Student: The target is a DeoR family transcriptional regulator from Enterococcus, possibly just one domain: MIENYIEKEIMRQVKLTEYLYECKKLVISDVAKRLDVSFNTIKRDFDRLVFQLEDYIVSYEITKTHMTVWFDTIYTRYDLIKQIYSYSKFLNVCLLYLTDETNYLTIVENEFVSVTKAFQLKKMLNNIL

The starting minibinder is: SEEEREKLLKKLIRYYDKVAKRLKEVKEMLEYYKESDDDDDDEDEIEELEEAIDILEVLLEILALLMMIVSP

Modelled complex:
């Protein structure tokens, strides 16, 4: 399951972005319950999301109870999700490996990814050959 | 650069095709062993093939996400 390899916060922020794209306005407590995390975690995710998607957002609002985002209508769901995934350190390590970055220490230094994750990625890719 | 991005995308597509081909081959081997349901010794082989399928499917998902990130 890919969820075991990609950062939990990235996967959660993808889901949050999809909810905001479809619904525009969300009740924070309902989202926290649906995603099985604390209220404060969802608020931090929102802050991260608006930072990551800054160029895609016309305006946003957060209150004690609700969060709202108005995305620029020229961007699709795909465009937004692509941007969130581009912040995954795991996926960036995969790209470095595929550019012939085979030294685990070089991978860790460039992306600050644990040696364990780099080893798992290399093992997975070697199994396809 | 756009040239480096295009080279990487072509490489990712090639890897995706290799993994997809391997997944098809493993599924065919699994079907062969399941058709031989009188042999208890095949249970370990079936389990190994099922684990390989799970791994290959995850690799396809990863490669698809990488191709998305690299795409213009």
């Amino acid at each position: 399951m890919i969820e075991n390899y990609i950062e939990k916060e990235i996967m959660r922020q993808v889901k949050l972005t999809e909810y905001l794209y479809e619904c525009k306005k969300l009740v924070i407590s309902d989202v926290a319950k649906r995603l099985d995390v604390s209220f404060n975690t969802i608020k931090r995710d929102f802050d991260r999301l608006v930072f990551q998607l800054e160029d895609y957002i016309v305006s946003y609002e957060i209150t004690k109870t609700h969060m709202t985002v108005w995305f620029d209508t020229i961007y699709t769901r795909y465009d937004l999700i692509k941007q969130i995934y581009s912040y995954s350190k795991f996926l960036n390590v995969c790209l470095l490996y595929l550019t012939d970055e085979t030294n685990y220490l070089t991978i860790v230094e460039n992306e600050f990814v644990s040696v364990t994750k780099a080893f798992q990625l290399k093992k997975m890719l070697n199994n396809i050959l | 650069s756009e040239e480096e991005r295009e080279k990487l995308l072509k490489k990712l597509i090639r890897y995706y095709d290799k993994v997809a081909k391997r997944l098809k081959e493993v599924k065919e081997m699994l079907e062969y062993y399941k058709e031989s349901d009188d042999d208890d010794d095949d249970e370990d082989e079936i389990e190994e093939l099922e684990e390989a399928i799970d791994i290959l499917e995850v690799l396809l998902e990863i490669l698809a996400l990488l191709m998305m990130i690299v795409s213009p």

How does it sit?

Tutor: Its second helix lays Ile62, Leu65, Leu66 and Ile69 across a largely hydrophobic target surface that includes Ile2, Tyr85, Phe90, Leu91 and Leu95. Its first helix reaches target Leu98 and Thr99. All structures and outcomes here are computed, so each verdict rests on a prediction rather than an experiment.

Student: Binder Ile62 touches target Ile2 and Phe90; binder Leu65 touches Ile2, Tyr85 and Leu91. Would isoleucine 62 to glutamine with leucine 65 to isoleucine bind less well?

Tutor: Yes, far less well, by prediction. No reliable pose emerges; burying a polar amide may be costly.

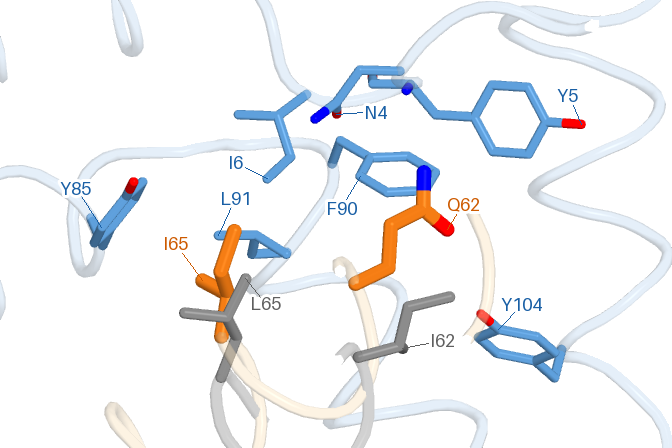
Isoleucine 62 to glutamine and leucine 65 to isoleucine near target Tyr85 and Phe90, with old side chains gray, new ones orange and target residues blue. The close-ups each come from a single predicted structure, whose polar contacts are dashed; the description keeps to bonds found in a majority of the models.

Student: Your verdict on glutamate 61 to tyrosine, at target Ile2, with isoleucine 69 to leucine, at target Tyr85, Ser86 and Leu91?

Tutor: Predicted beneficial, so this becomes the parent sequence. Both positions keep those partners, and Leu69 adds target Leu95. Leucine's branching may fit better, though either substitution could be responsible.

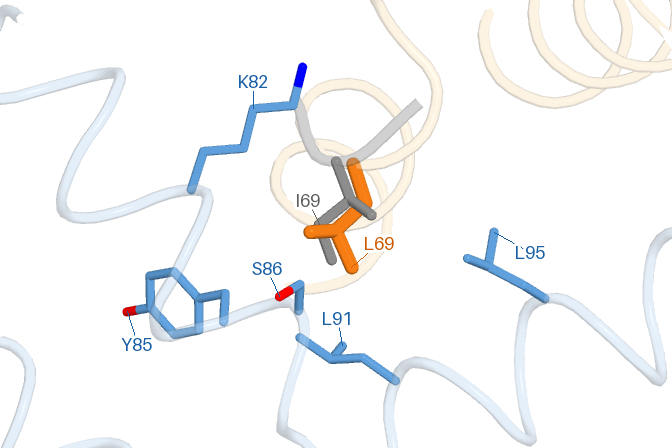
Isoleucine 69 to leucine near target Tyr85, Leu91 and Leu95.

Student: Binder Glu4 has no lasting contact, Lys18 meets target Leu129, and Leu59 meets target Leu121, Met124 and Leu125. True or false: glutamate 4 to alanine, lysine 18 to glutamate and leucine 59 to lysine together outperform the parent sequence.

Tutor: True, as modelled, and all are carried forward. None of the new residues holds a steady contact, so the gain is largely unexplained, although binder Val58 picks up target Ile2.

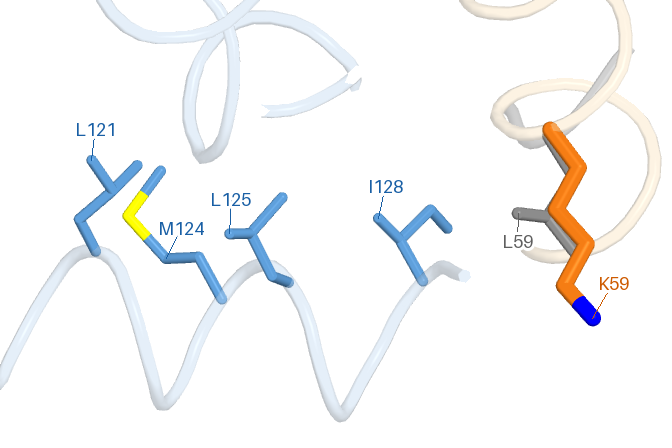
Leucine 59 to lysine near target Leu121, Met124 and Leu125.

Student: Weaker or stronger: isoleucine 55 to leucine, where the binder grazes target Met1, with isoleucine 62 to phenylalanine, at target Ile2, Tyr5 and Phe90?

Tutor: Weaker, in the prediction. Leu55 sits free, and Phe62 reaches further, to target Cys94 and Leu125, while binder Val58 and Leu66 lose contacts. The ring may displace its neighbours.

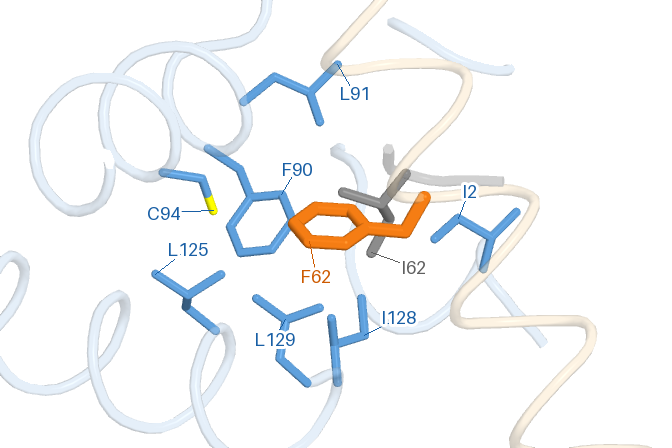
Isoleucine 62 to phenylalanine near target Phe90, Cys94 and Leu125.

Student: Binder Met68 lies against target Tyr78, Lys82 and Tyr85, and Pro72 brushes that lysine. What do methionine 68 to lysine and proline 72 to leucine do to the complex?

Tutor: They are predicted to weaken it greatly, leaving no dependable pose. Repulsion from target Lys82 is plausible.

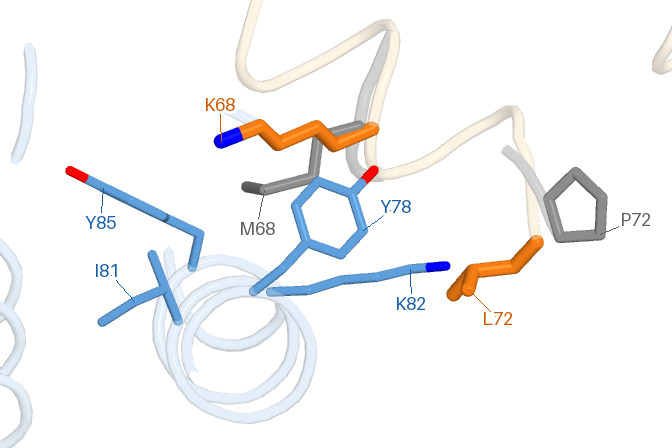
Methionine 68 to lysine and proline 72 to leucine, laid onto the earlier pose near target Tyr78 and Lys82.

Student: Binder Leu8 touches target Leu98 and Thr99; binder Tyr61 touches Ile2 and Met11 and hydrogen-bonds to Tyr85. Would leucine 8 to asparagine, tyrosine 61 to leucine and, at target Phe90, isoleucine 62 to methionine bind less well?

Tutor: Yes, predicted binding falls sharply. Asn8 keeps only target Thr99, Leu61 only target Ile2, and Met62 shifts toward target Cys94. Several losses probably add up.

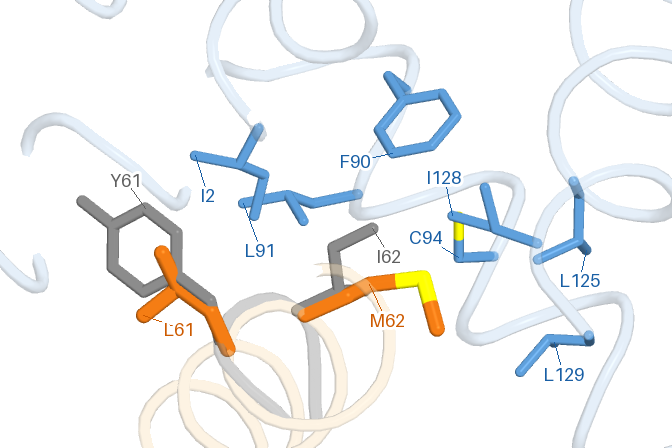
Isoleucine 62 to methionine and tyrosine 61 to leucine near target Ile2 and Phe90.

Student: Your verdict on lysine 59 to glycine, which replaces a free side chain, leucine 65 to tyrosine, at target Tyr85 and Leu91, and valine 70 to lysine, at target Leu95?

Tutor: Severely detrimental, as computed. Gly59 skims target Leu125, Tyr65 adds target Ile6, and Lys70 stays on target Leu95, which binder Leu69 loses. Bulk and charge may disturb this hydrophobic patch.

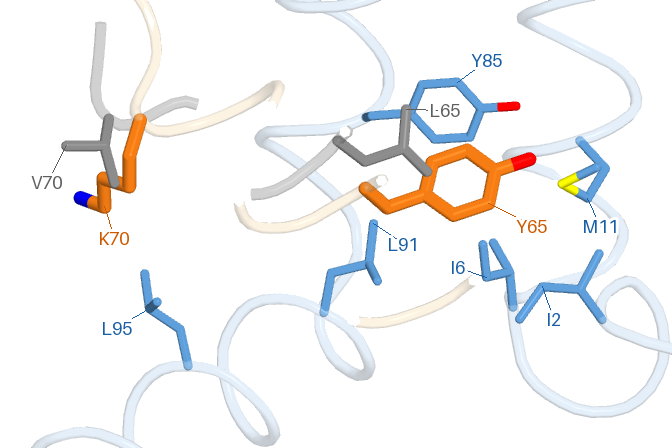
Leucine 65 to tyrosine and valine 70 to lysine near target Tyr85 and Leu95.

Student: Binder Leu12 and Ile55 graze target Leu98 and Met1 respectively; binder Leu66 covers Leu91, Cys94 and Leu95. True or false: leucine 12 to isoleucine, isoleucine 55 to tyrosine and leucine 66 to phenylalanine beat the parent sequence.

Tutor: False, a tie is predicted, and the parent sequence stays. Tyr55 hydrogen-bonds to target Asn127's backbone and Phe66 adds target Leu98 and Leu125, without evident benefit.

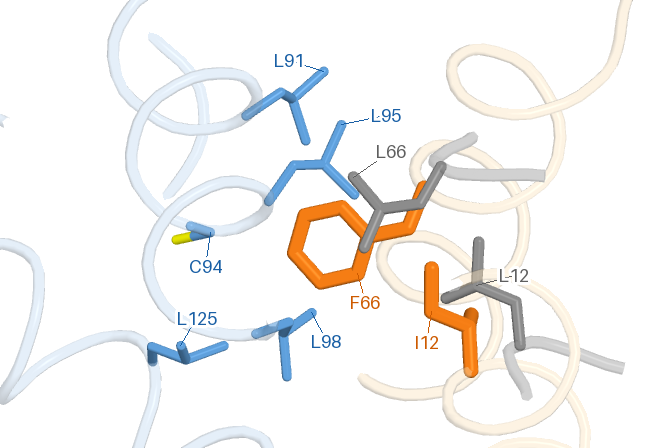
Leucine 66 to phenylalanine and leucine 12 to isoleucine near target Leu95 and Leu98.

Student: Binder Lys11 currently lacks a steady partner, while Leu66 and Leu69 share target Leu91 and Leu95. Weaker or stronger: lysine 11 to asparagine, leucine 66 to methionine and leucine 69 to tyrosine?

Tutor: Far weaker, by prediction, with no trustworthy placement. Tyrosine may be too large for position 69.

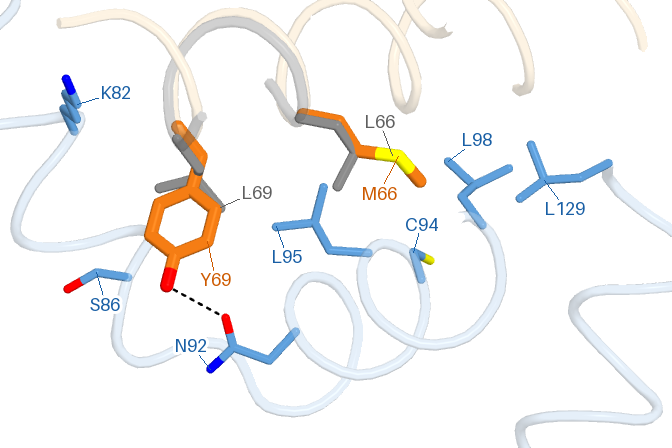
Leucine 69 to tyrosine and leucine 66 to methionine near target Ser86 and Leu95.

Student: How is the complex affected by valine 58 to phenylalanine, at target Met1, Ile2 and Tyr5, with proline 72 to phenylalanine, just touching target Lys82?

Tutor: The modelled complex weakens. Phe72 remains marginal; Phe58 reaches target Asn4 and Ile128, but binder Tyr61 and Ile62 lose target Ile2, suggesting crowding.

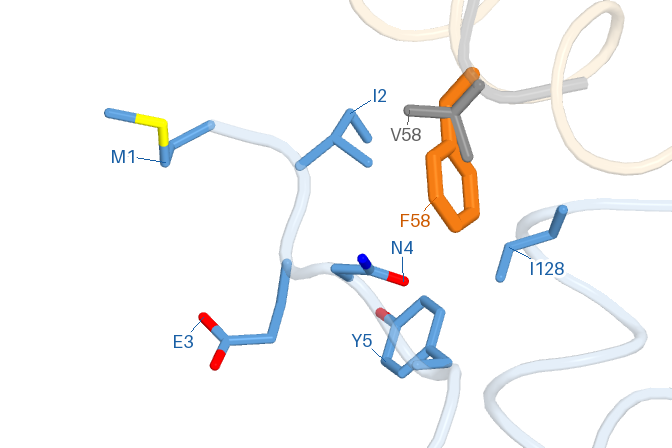
Valine 58 to phenylalanine near target Ile2, Tyr5 and Ile128.

Student: Binder Tyr15 skims target Leu129, Val58 meets target Tyr5, and Met68 meets target Tyr78. Would tyrosine 15 to aspartate, valine 58 to leucine and methionine 68 to leucine bind less well?

Tutor: No, about as well in the prediction, so they are not kept. Asp15 grazes target Leu98, Leu58 adds target Ile128, and Leu68 rests on target Ile81 and Lys82. Both leucines plausibly preserve hydrophobic packing.

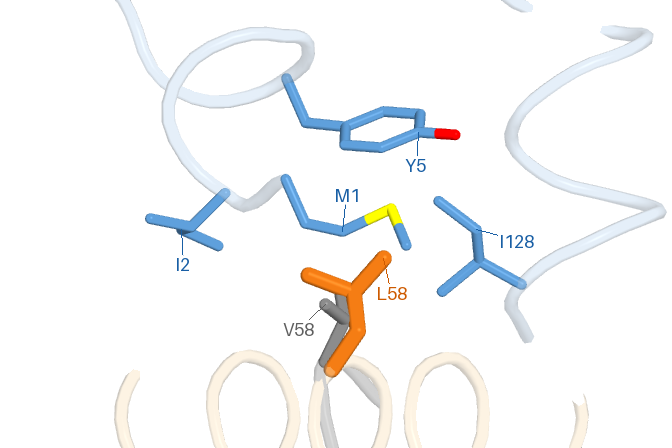
Valine 58 to leucine near target Met1, Tyr5 and Ile128.

Student: Your verdict on leucine 65 to phenylalanine and leucine 69 to phenylalanine, both at target Tyr85 and Leu91?

Tutor: Predicted highly detrimental. No convincing complex forms, perhaps because the adjacent rings overfill this site.

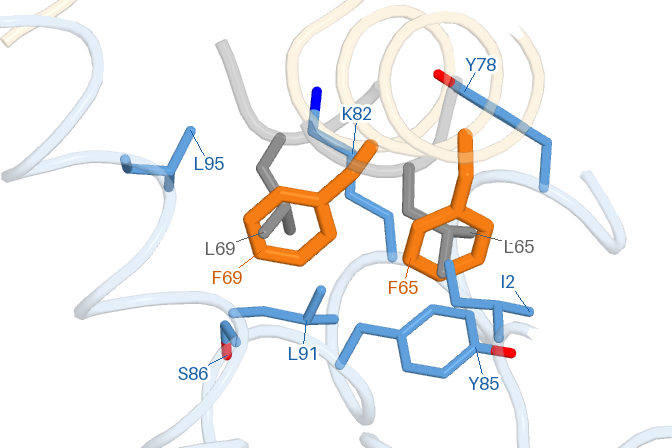
Leucines 65 and 69 to phenylalanine near target Tyr85 and Leu91.

Student: True or false: aspartate 54 to glutamine, at the fringe of target Met1, with leucine 66 to tryptophan, at target Leu91, Cys94 and Leu95, outperforms the parent sequence.

Tutor: False, it is expected to underperform badly, and its pose is uncertain. Phenylalanine seems tolerated at 66, but tryptophan may exceed the space.

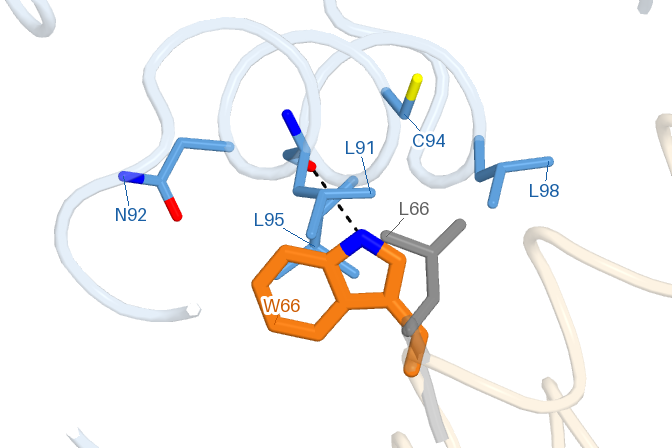
Leucine 66 to tryptophan near target Leu91, Cys94 and Leu95.

Student: Binder Ser71's backbone hydrogen-bonds to target Lys82. Weaker or stronger: serine 71 to aspartate, with leucine 66 to methionine and leucine 69 to tyrosine over target Leu91 and Leu95?

Tutor: Much weaker, as computed, with no settled pose. The recurrence casts suspicion on the Met66 and Tyr69 pair without separating them.

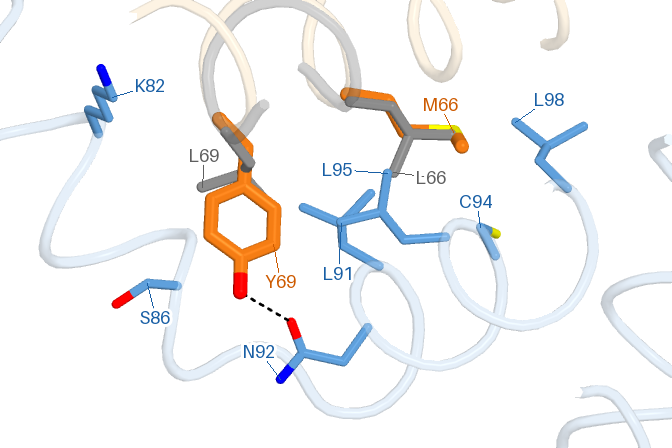
Leucine 69 to tyrosine and leucine 66 to methionine near target Leu91 and Leu95.

Student: Binder Tyr15 and Asp54 only brush target Leu129 and Met1 respectively. What do tyrosine 15 to asparagine and aspartate 54 to glutamine do?

Tutor: Nothing notable to predicted strength, so the parent sequence stands. Asn15 sits free and Gln54 remains peripheral. That points to Trp66 as the likelier problem in the earlier Gln54 variant.

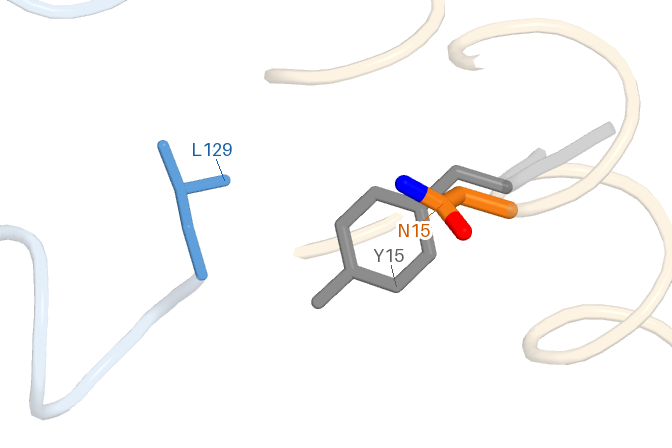
Tyrosine 15 to asparagine near target Leu129.

Student: Would leucine 65 to glutamine and leucine 69 to valine, both at target Tyr85 and Leu91, bind less well?

Tutor: Yes, far less well, as modelled. Gln65 keeps its partners but is polar, while Val69 loses target Leu91 and Leu95, probably being too short.

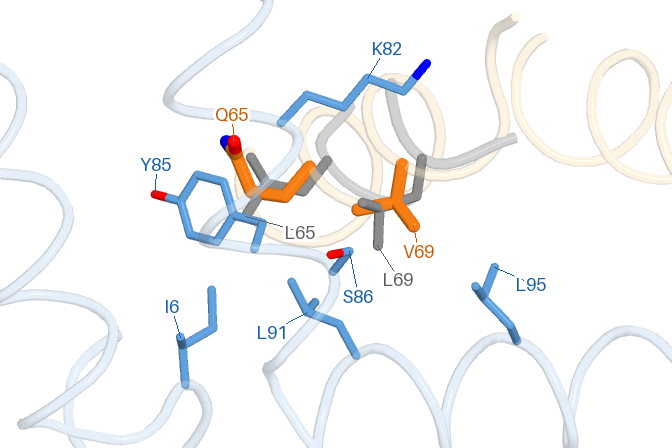
Leucine 69 to valine and leucine 65 to glutamine near target Tyr85 and Leu91.

Student: Your verdict on isoleucine 62 to valine, at target Ile2, Tyr5 and Phe90, with leucine 69 to glutamate, at target Tyr85, Ser86, Leu91 and Leu95?

Tutor: Strongly detrimental, by prediction. Val62 retains only target Phe90. Glu69 hydrogen-bonds to target Ser86's backbone, which may not repay burying a charge.

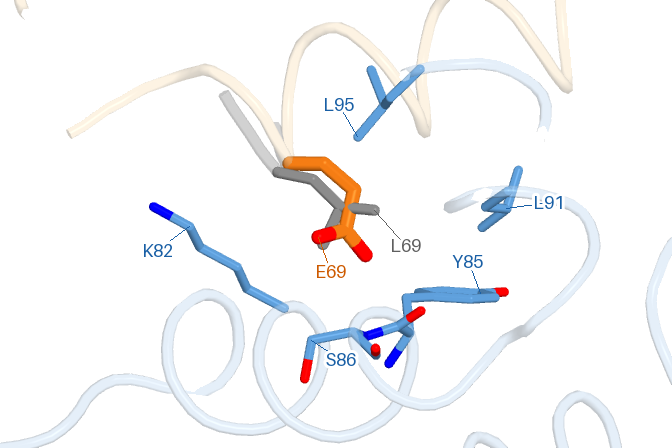
Leucine 69 to glutamate near target Tyr85, Ser86 and Leu95.

Student: Binder Leu12 grazes target Leu98, and binder Leu63 has no stable partner. True or false: leucine 12 to isoleucine with leucine 63 to tyrosine outperforms the parent sequence.

Tutor: True, in the prediction, and both are kept. Ile12 settles against target Leu98 and Tyr63 against target Leu129, probably extending the interface's rim. Neither is tested alone.

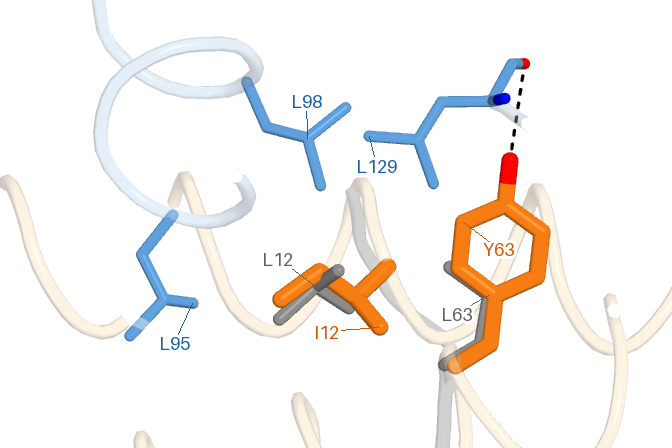
Leucine 12 to isoleucine and leucine 63 to tyrosine near target Leu98 and Leu129.

Student: Binder Leu8 touches target Leu98 and Thr99, Lys11 now hydrogen-bonds to target Leu98's backbone, and Met68 meets target Tyr78, Lys82 and Tyr85. Weaker or stronger: leucine 8 to histidine, lysine 11 to phenylalanine and methionine 68 to aspartate?

Tutor: Predicted far weaker. His8 loses target Leu98 and Phe11 only skims it. Asp68 hydrogen-bonds to target Tyr78 and, through backbone, Lys82, apparently too little to replace the lost packing.

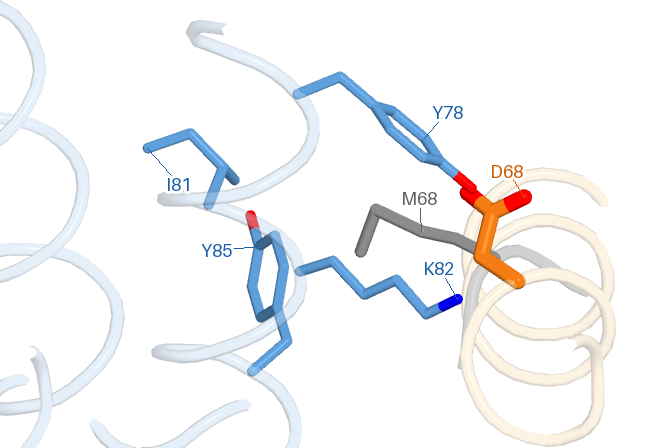
Methionine 68 to aspartate near target Tyr78, Lys82 and Tyr85.

Student: Which design comes out best?

Tutor: This one, with a confident interface and far better predicted binding than the start: SEEAREKLLKKIIRYYDEVAKRLKEVKEMLEYYKESDDDDDDEDEIEELEEAIDILEVKLYIYALLMMLVSP

It carries Ala4, Ile12, Glu18, Lys59, Tyr61, Tyr63 and Leu69.

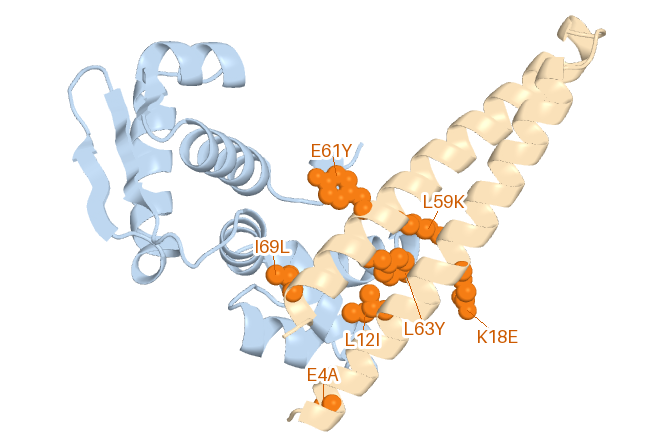
The final complex, target pale blue and binder pale orange, with side chains that differ from the start as orange spheres.

Student: What does this target want from a binder?

Tutor: The predictions favor medium-sized hydrophobic side chains at the centre: binder Ile62 against target Ile2, Tyr5 and Phe90, and leucines at 65, 66 and 69 across target Tyr85, Leu91 and Leu95. Around them, they favor binder valine or leucine at 58, methionine or leucine at 68, tyrosines at 61 and 63, and aliphatic residues at 8 and 12 facing target Leu98.

Because the substitutions come in groups, individual preferences are inferences. Still, the predictions argue against polar or charged residues at 62, 65, 68 and 69, shortening 62 or 69, aromatic rings at 58, 62, 65 and 69, and tryptophan at 66.